# Editing a minibinder against a Zn-ribbon domain-containing OB-fold protein

The target is a Zn-ribbon domain-containing OB-fold protein from Dehalococcoidia bacterium.

Target sequence: MTAEQKKEEQPEFIQFRYPREVPYEHALGYQSKFANALKQGRIIATKCPVCGRCTIPPRIVCPFHHVKQTEWVDQGQRGRLISAFKINFPMFNSRTGELQNWENPIIAVELEGGARMDGWCAETDPSKLKTGMLLEAVWRPEEERQGRADDILHWKPVEE

Starting binder, the first baseline: GLSEEEEEELIQRAIRLSLRFIEYERREREEAGLSSSRIRRATIQIRIKPNGVVEINIPPEFFQ

Folding the sequences together gives this model.
């Protein structure tokens, strides 16, 4: 297990291919439109005209085909589980000064409109999760929304 | 049924997620006036379960 041996001690010893200079653009209008939609309980994304891939955050230029993405597509309120990550080690919580377990899995979902986004899963028992299962967004009350992805509190499983 | 490429991608995402959490905790501890890191030398255990869930664990003996 090369990763575990290389990640021991000196946690900053990590080789990222971090794309600090990825050639893409953000327009202020795109981010504002996305943020306003989130406040209204809507998830929207822009679509690549070449491959049809929708992106969140909404991009002006497709990161793969480098063409303008001018079409906005509503992503719906439901998605299918792509991946789930359960964190089984406690983390320091600065608000309480105590160690806290992270009970909710971190997930990626593919939305009805085809875009993908990360979030928290409401189901804390990882044995109840399965790739492809249907999930539904659970939103903060409208008055608490700030136009951020965490306007969605978490994603809950939905019986089909 | 994951391909080797799909499994490797999940492992890399789990590694990045773990390191983000460790860095987040380091910053939180510094803001609270504590030592910069609770984790000095650790093995990060990554397990892909049959249902596809990726579990990430650090045995408690590696926390200081």
């Amino acid at each position: 297990m090369t990763a575990e041996q290389k990640k021991e001690e000196q946690p900053e010893f990590i080789q990222f291919r971090y794309p600090r200079e990825v050639p893409y653009e953000h327009a202020l209008g795109y981010q504002s439109k996305f943020a306003n939609a989130l406040k209204q309980g809507r998830i929207i994304a822009t679509k690549c005209p070449v491959c049809g891939r929708c992106t969140i955050p909404p991009r002006i230029v497709c990161p793969f085909h480098h063409v303008k993405q001018t079409e906005w597509v509503d992503q719906g309120q439901r998605g299918r589980l792509i991946s789930a990550f359960k964190i089984n080690f406690p983390m320091f919580n600065s608000r309480t000064g105590e160690l806290q377990n992270w009970e909710n899995p971190i997930i990626a979902v593919e939305l009805e409109g085809g875009a993908r986004m990360d979030g928290w899963c409401a189901e804390t028992d990882p044995s109840k999760l399965k790739t492809g299962m249907l999930l539904e967004a659970v939103w903060r009350p409208e008055e608490e929304r700030q136009g951020r992805a965490d306007d969605i509190l978490h994603w809950k499983p939905v019986e089909e | 049924g994951l391909s080797e490429e799909e499994e490797e991608e999940l492992i890399q995402r789990a590694i990045r997620l773990s390191l983000r959490f460790i860095e987040y905790e380091r910053r939180e501890r510094e803001e609270a006036g504590l030592s910069s890191s609770r984790i000095r030398r650790a093995t990060i255990q990554i397990r892909i379960k049959p249902n596809g869930v990726v579990e990430i664990n650090i045995p408690p003996e590696f926390f200081q």

The structures and binding outcomes described here are all computed by models; none has been measured in an experiment.

## L17→M/R41→E

What happens when the binder's L17, on helix 1, becomes methionine and its loop residue R41 becomes glutamate?

Prediction: the mutant is inferior by the score, so the starting design remains the baseline. There, L17 packs against target F85, I87 and I106, while R41 only grazes target E8. The mutant has no reliably placed interface to compare. One plausible factor is charge: R41→E puts a negative side chain near the target's negative E8. The two edits cannot be separated.

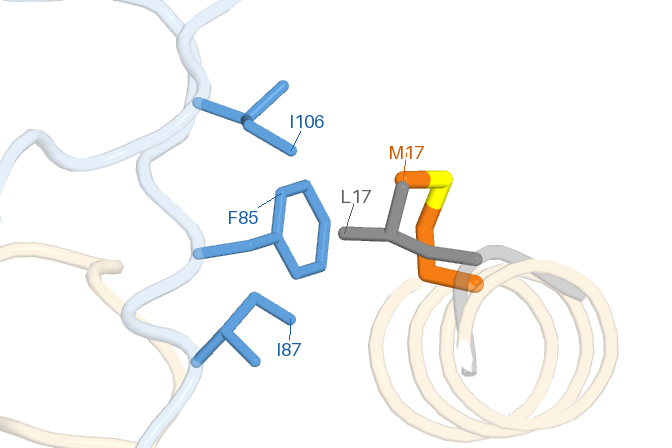
L17→M laid onto the earlier pose, near target F85, I87 and I106; the old side chain is gray, the new one orange and the target's residues blue. Here and below, any dashes link polar atoms that lie close in one sampled model; only those that persist from model to model count as bonds in the text.

## I15→V/E25→N

Can two helix 1 edits, I15→V and E25→N, improve the binder?

Prediction: yes, the mutant is superior by the score and becomes the new baseline. Residue 15 has no steady target contact before or after. E25 packs on target M91 and F92 and its side chain bonds to the backbone of F92. N25 keeps all of that, adds packing on F89 and a hydrogen bond to the backbone of P90. The binder also shifts: I22 gains F89 and Y24 gains M91, while R38 loses L99. Asparagine is uncharged yet still polar, which may suit this mix of hydrophobic side chains and exposed backbone.

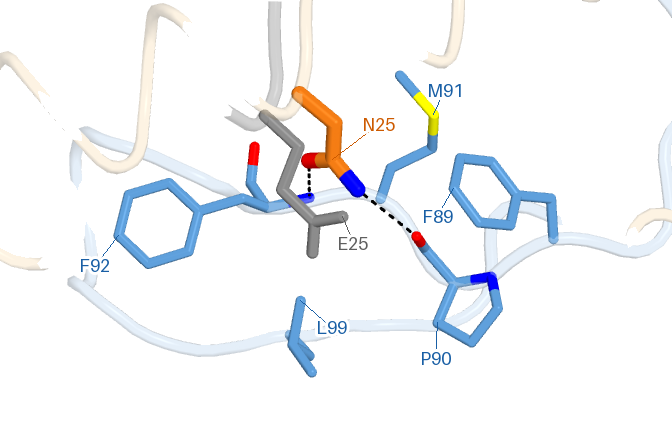
E25→N with target F89, P90, M91, F92 and L99.

## R13→M/E28→D

How does the baseline respond when two charged helix 1 residues change, R13 to methionine and E28 to aspartate?

Prediction: the edit is computed to be strongly unfavorable, and the baseline stays. R13 hydrogen-bonds to target S83 and packs on F85; E28 hydrogen-bonds to S94 and packs on it. No dependable pose emerges for the mutant, so the fate of these contacts is unknown. A likely contributor is the loss of arginine's charge and hydrogen-bonding capacity beside S83, though the shorter acid at 28 may matter as much.

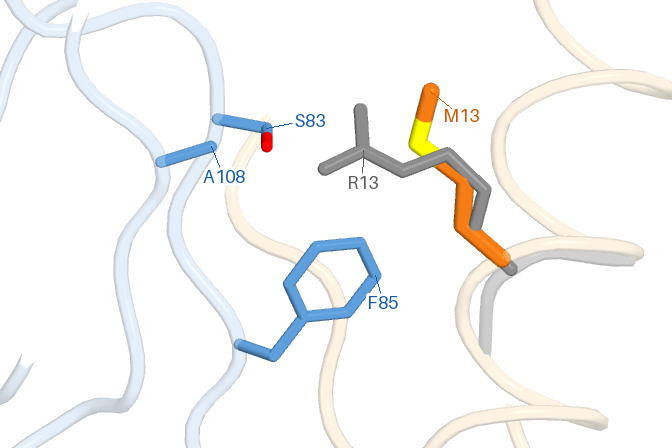
R13→M laid onto the earlier pose, with target S83, F85 and A108.

## F21→I/E55→Q

Is isoleucine at F21 on helix 1, together with glutamine at E55 on strand 2, an improvement?

Prediction: no, predicted affinity is lower and the baseline is kept. F21 packs on target I87, F89, M91 and I106; I21 keeps the first three and loses I106. E55's hydrogen bond to target N88 disappears, leaving Q55 with only slight contact to K86. The pose moves too. Isoleucine is smaller than phenylalanine and not aromatic, which may explain the reduced packing at 21.

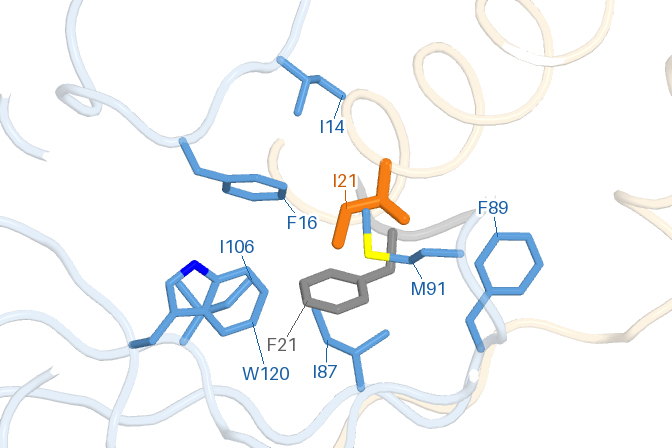
F21→I with target I14, F16, I87, F89, M91, I106 and W120.

## I22→V/V54→E

What if helix 1 residue I22 is trimmed to valine while strand 2 residue V54 becomes glutamate?

Prediction: the mutant is far inferior by the score, and the baseline does not change. I22 packs on target F89. V54 packs on F85 and pairs through its backbone with A84 and K86. The model finds no trustworthy placement for the mutant. The likelier problem is V54→E, which sets a negative charge against hydrophobic F85, but no separate test of I22→V confirms this.

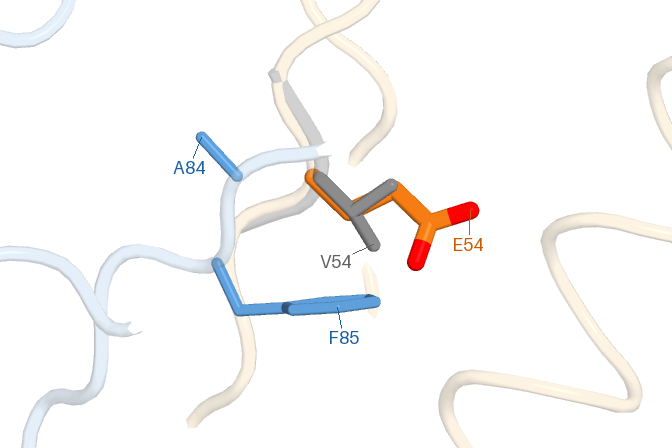
V54→E laid onto the earlier pose, with target A84 and F85.

## A32→Q/F63→Y

Do larger or more polar side chains help at A32 on helix 1 and F63 in the C-terminal loop?

Prediction: this pair is computed to be unfavorable, so the baseline stands. Locally the contacts look richer: Q32 still packs on target F92 and adds a hydrogen bond to the backbone of S94, and Y63 packs on P90 as well as F89. Elsewhere the shifted pose gives up E28's hydrogen bond to S94 and I58's backbone pairing with N88. The new contacts probably do not repay those losses.

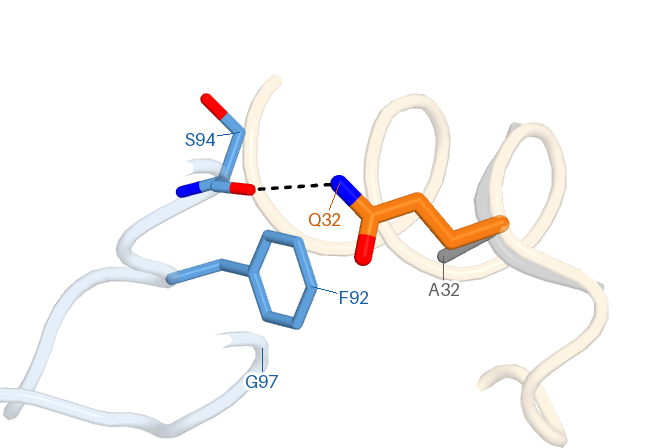
A32→Q, with the old binder laid onto the new pose, near target F92, S94 and G97.

## E55→I/I56→V

Can neighboring strand 2 residues take E55→I and I56→V together?

Prediction: they can; predicted affinity is higher, and this mutant is the new baseline. E55 gives up its hydrogen bond to target N88, and I55 instead packs on K86 and P126. V56 keeps its backbone hydrogen bonds with K86 and N88 and its packing on I87, but no longer reaches F85. Nearby, V53 gains packing on L129. Hydrophobic contact with P126 may outweigh the lost polar bond, although the two edits are not isolated.

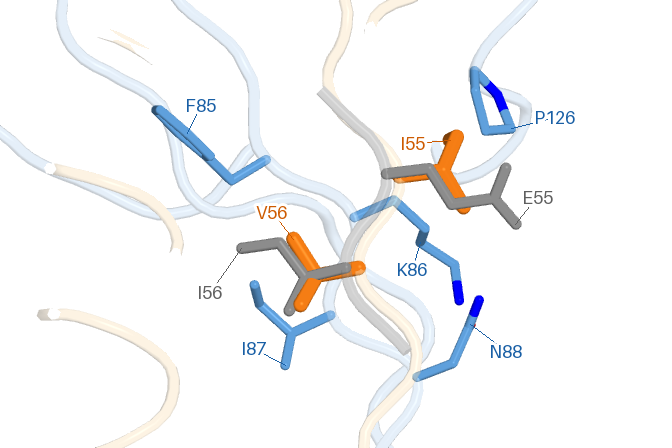
E55→I and I56→V with target F85, K86, I87, N88 and P126.

## L10→F/V53→A

What follows from enlarging L10 on helix 1 to phenylalanine and shrinking V53 on strand 2 to alanine?

Prediction: the mutant is far inferior by the score; the baseline is unchanged. L10 sits at the margin, only just reaching target S83 and F85, whereas V53 packs on A84 and L129. The mutant's interface is not predicted with confidence. Alanine offers less hydrophobic surface than valine, a possible reason, but the larger ring at 10 could also be at fault.

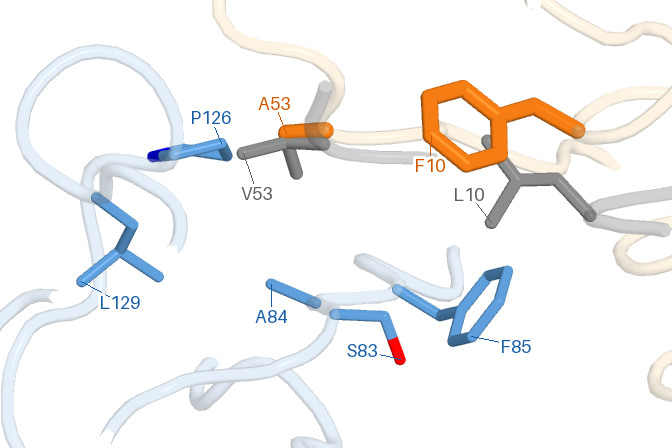
L10→F and V53→A with target S83, A84, F85, P126 and L129.

## Y24→I/V53→W

Would a much larger side chain work at V53, paired with Y24→I on helix 1?

Prediction: predicted affinity is much lower, and the baseline holds. Y24 packs on target M91; V53 packs on A84 and L129. Again the modelled placement is too uncertain to show what replaces them. Tryptophan may simply be too bulky beside A84 and L129, but losing the aromatic ring at 24 is an alternative that this mutant cannot exclude.

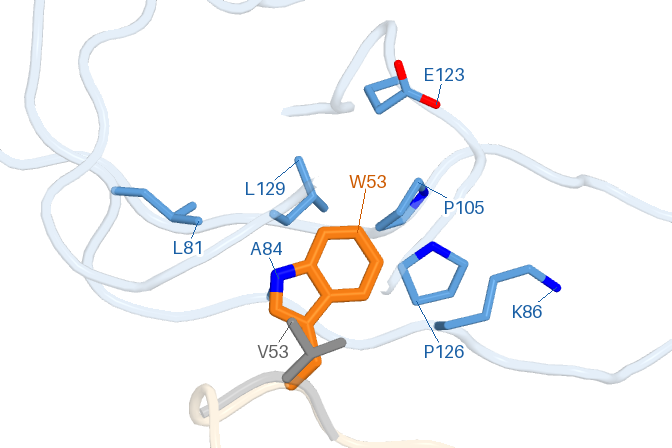
V53→W laid onto the earlier pose, with target L81, A84, K86, P105, E123, P126 and L129.

## L17→M/E28→L

Does L17→M fare differently when its partner on helix 1 is E28→L?

Prediction: the combination is computed to be strongly unfavorable, leaving the baseline in place. M17 keeps target F85 and I106 and even adds I87, so packing at 17 does not reveal the problem. E28 packs on F92, but L28 scarcely meets it, and N25 loses its hydrogen bond to the backbone of P90. Replacing a charged side chain with a hydrophobic one at 28 may suit this edge poorly.

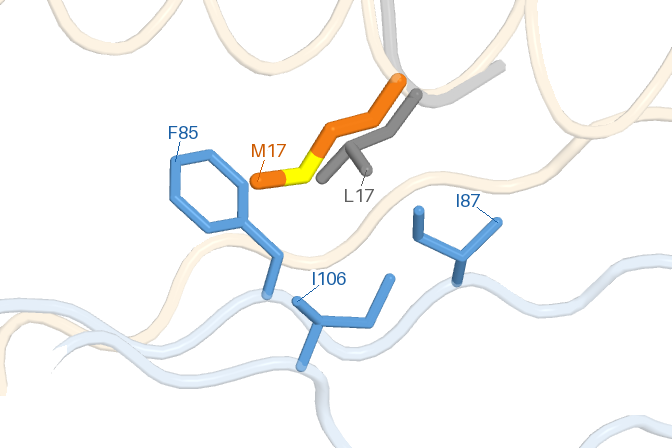
L17→M with target F85, I87 and I106.

## L10→Q/I58→K

How well does the binder tolerate polar glutamine at L10 and charged lysine at I58 on strand 2?

Prediction: poorly; the mutant is far inferior by the score and is not adopted as the baseline. L10 makes only marginal contact with target S83 and F85. I58 packs on F89 and pairs through its backbone with N88. The mutant lacks a confident pose. Lysine's charge is a poor match for the hydrophobic surface of F89, a reasonable but unproven explanation.

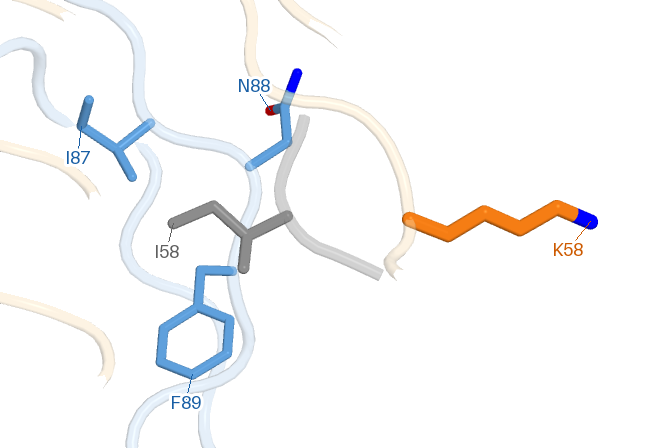
I58→K laid onto the earlier pose, with target I87, N88 and F89.

## L17→M/F21→S

What if methionine at L17 is combined with small, polar serine at F21?

Prediction: predicted affinity is much lower, and the baseline remains. M17 again adds target I87 to its packing on F85 and I106. S21 keeps contact with F89 and M91 but loses I87 and I106. Serine has little hydrophobic surface to replace phenylalanine's, which probably contributes to the large drop.

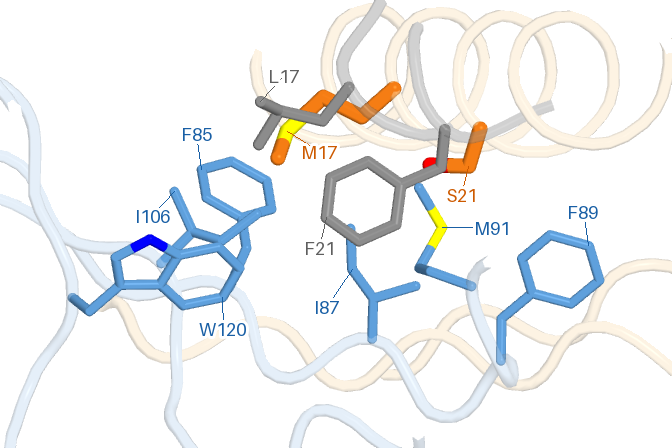
L17→M and F21→S with target F85, I87, F89, M91, I106 and W120.

## F21→L/R29→K

Are two more conservative helix 1 edits, F21→L and R29→K, acceptable?

Prediction: the mutant is inferior by the score, so the baseline is retained. L21 still packs on target I87, F89 and M91 but not on I106. K29 packs on F92 just as R29 does, and both are positively charged. The visible change is therefore at 21, where leucine lacks an aromatic ring, though a subtler effect at 29 remains possible.

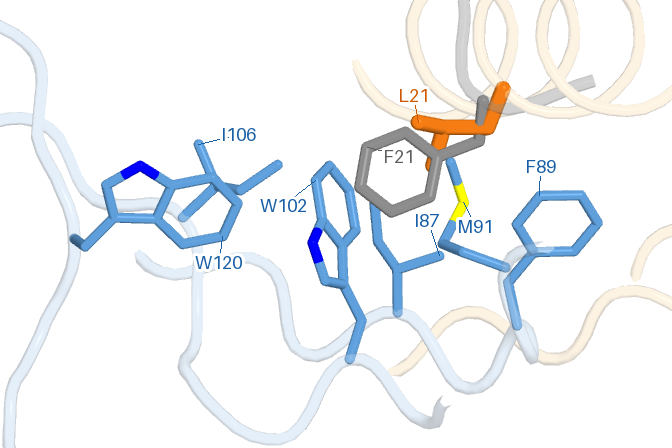
F21→L with target I87, F89, M91, W102, I106 and W120.

## L17→Q/I58→M

Can L17 become polar glutamine while I58 becomes flexible methionine?

Prediction: this is computed to be strongly unfavorable, and the baseline carries on. L17 packs on target F85 and I106; I58 packs on F89 and pairs through its backbone with N88. The model gives no firm arrangement for the mutant. Glutamine's polarity is a poor fit for the hydrophobic pair facing residue 17, a likely but not isolated cause.

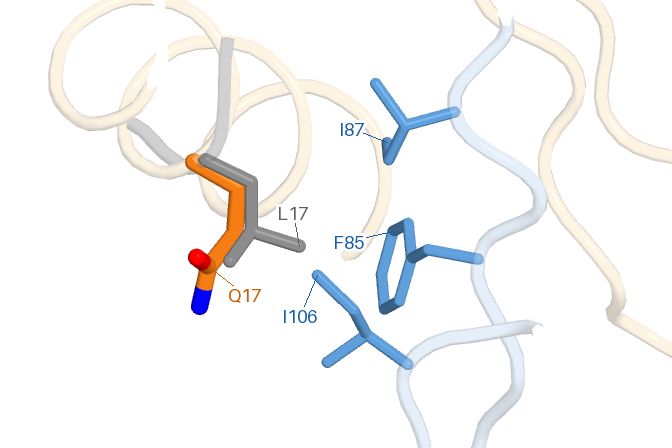
L17→Q laid onto the earlier pose, with target F85, I87 and I106.

## E28→L/V54→L

Does leucine work at both E28 on helix 1 and V54 on strand 2?

Prediction: the mutant is far inferior by the score, so nothing replaces the baseline. E28 packs on target F92, while V54 packs on F85 and forms backbone hydrogen bonds with A84 and K86. The mutant's pose is unreliable. Since V54→L stays hydrophobic, polarity cannot explain that half of the pair, and the contacts do not show which edit does the damage.

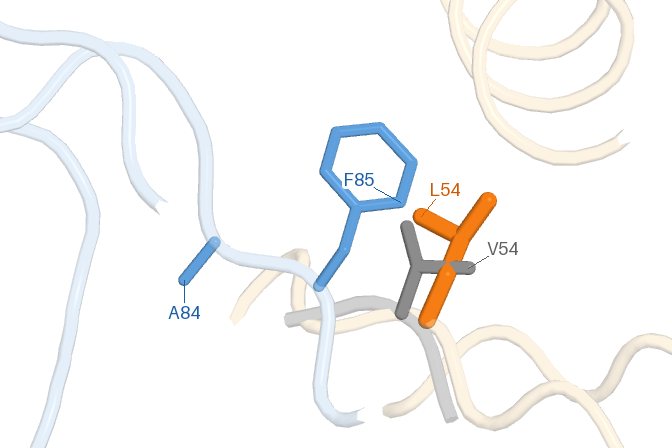
V54→L laid onto the earlier pose, with target A84 and F85.

## F21→Y/I58→M

What if F21 keeps its aromatic ring as tyrosine while I58 becomes methionine?

Prediction: predicted affinity is lower, and the baseline is not replaced. Y21 retains every listed packing partner of F21 and adds target F16. M58 still packs on F89, but the backbone hydrogen bond with N88 is gone. N51 gains a backbone pairing with T131. The lost strand pairing at 58 may outweigh these gains, although tyrosine's extra polar group could also count against the mutant.

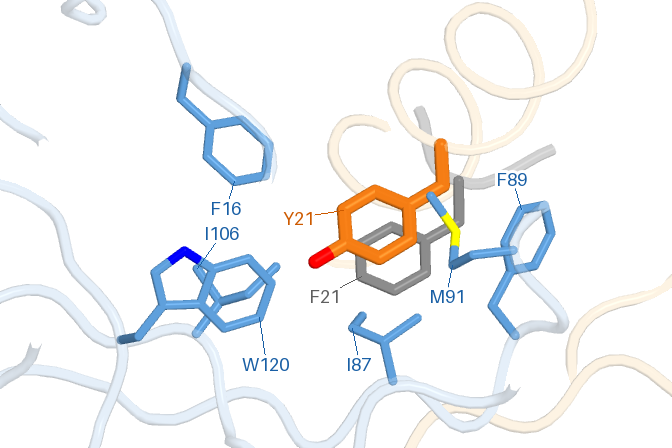
F21→Y with target F16, I87, F89, M91, I106 and W120.

## L17→I/F21→L

Can two hydrophobic swaps, L17→I and F21→L, share the same helix?

Prediction: the mutant is level with the baseline by the score, and the baseline stays. I17 packs on target F85 and gains I87 but loses I106. L21 keeps I87, F89 and M91 and also loses I106. Both edits preserve hydrophobic character, which may be why little changes overall. Losing these I106 contacts is evidently not always costly.

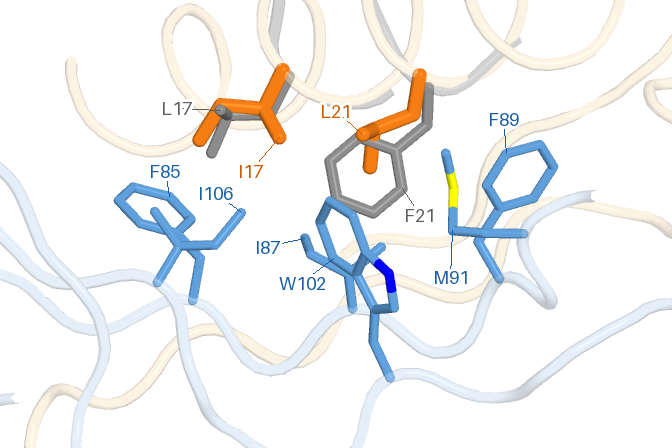
L17→I and F21→L, with the old binder laid onto the new pose, near target F85, I87, F89, M91, W102 and I106.

## L19→F/K49→Q

Do edits outside the main contact surface matter, with L19→F on helix 1 and K49→Q on strand 1?

Prediction: the mutant is superior by the score and becomes the new baseline. Residue 19 has no steady target contact in either version, and Q49 merely brushes target P126. Elsewhere, E28 gains a hydrogen bond to the backbone of S94 and N51 pairs through its backbone with T131. Against that, N25 loses its bond to the backbone of P90 and its packing on F92. These mixed changes do not clearly explain the improvement.

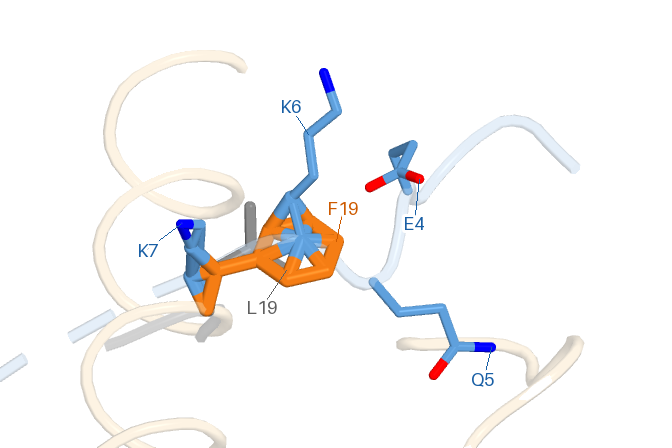
L19→F, with the old binder laid onto the new pose, near target E4, Q5, K6 and K7.

## V15→L/F21→L

How does F21→L behave beside V15→L, another helix 1 edit?

Prediction: the pair is computed to be strongly unfavorable, and the baseline is kept. L21 loses target W102 and I106, though it still packs on I87, F89 and M91. Residue 15 touches nothing steadily in either version. The pose shifts: L17 gains I87, and N25 regains P90's backbone and F92, but E28 loses its hydrogen bonds to S94. The loss of aromatic packing at 21 may contribute, while the role of V15→L is unresolved.

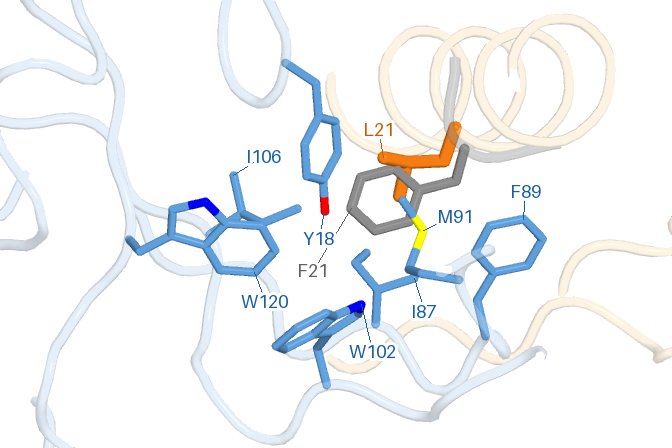
F21→L with target Y18, I87, F89, M91, W102, I106 and W120.

## The best design

The L19→F/K49→Q mutant is the best overall. It also carries I15→V, E25→N, E55→I and I56→V, and is far superior to the starting design by the score.

Final binder: GLSEEEEEELIQRAVRLSFRFIEYNRREREEAGLSSSRIRRATIQIRIQPNGVVIVNIPPEFFQ

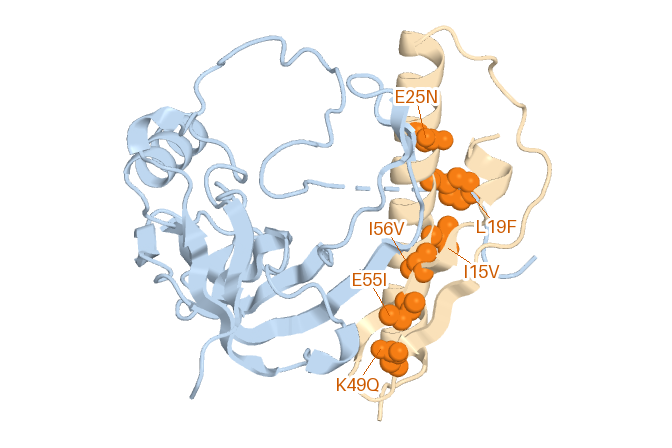
The whole final complex, with the target pale blue, the binder pale orange and the side chains that differ from the start shown as orange spheres.

## What this target wants from a binder

The predictions favor a hydrophobic helix face against the target's F85, I87, F89, M91 and I106. Binder positions 17 and 21 are central. At 17, keep a hydrophobic residue: leucine is the safe choice, isoleucine is tolerated in one pair, and glutamine appears in a far inferior one. At 21, phenylalanine is the best supported. Leucine ranges from neutral to strongly unfavorable depending on its partner, and serine's pair does badly.

Strand 2 needs hydrophobic side chains and backbone pairing with the target's A84, K86 and N88. Valine at 53 and 54 and isoleucine at 58 outlast every alternative tried, always in pairs. Avoid charge facing F85 or F89. At 55, isoleucine packing on K86 and P126 belongs to a favorable pair.

The rim wants selective polarity. Asparagine at 25 reaches the target's backbone, glutamate at 28 can bond to S94, and arginine at 13 is worth keeping. Finally, extra local contacts do not guarantee a better prediction: judge the whole pose, and test paired edits singly before assigning credit.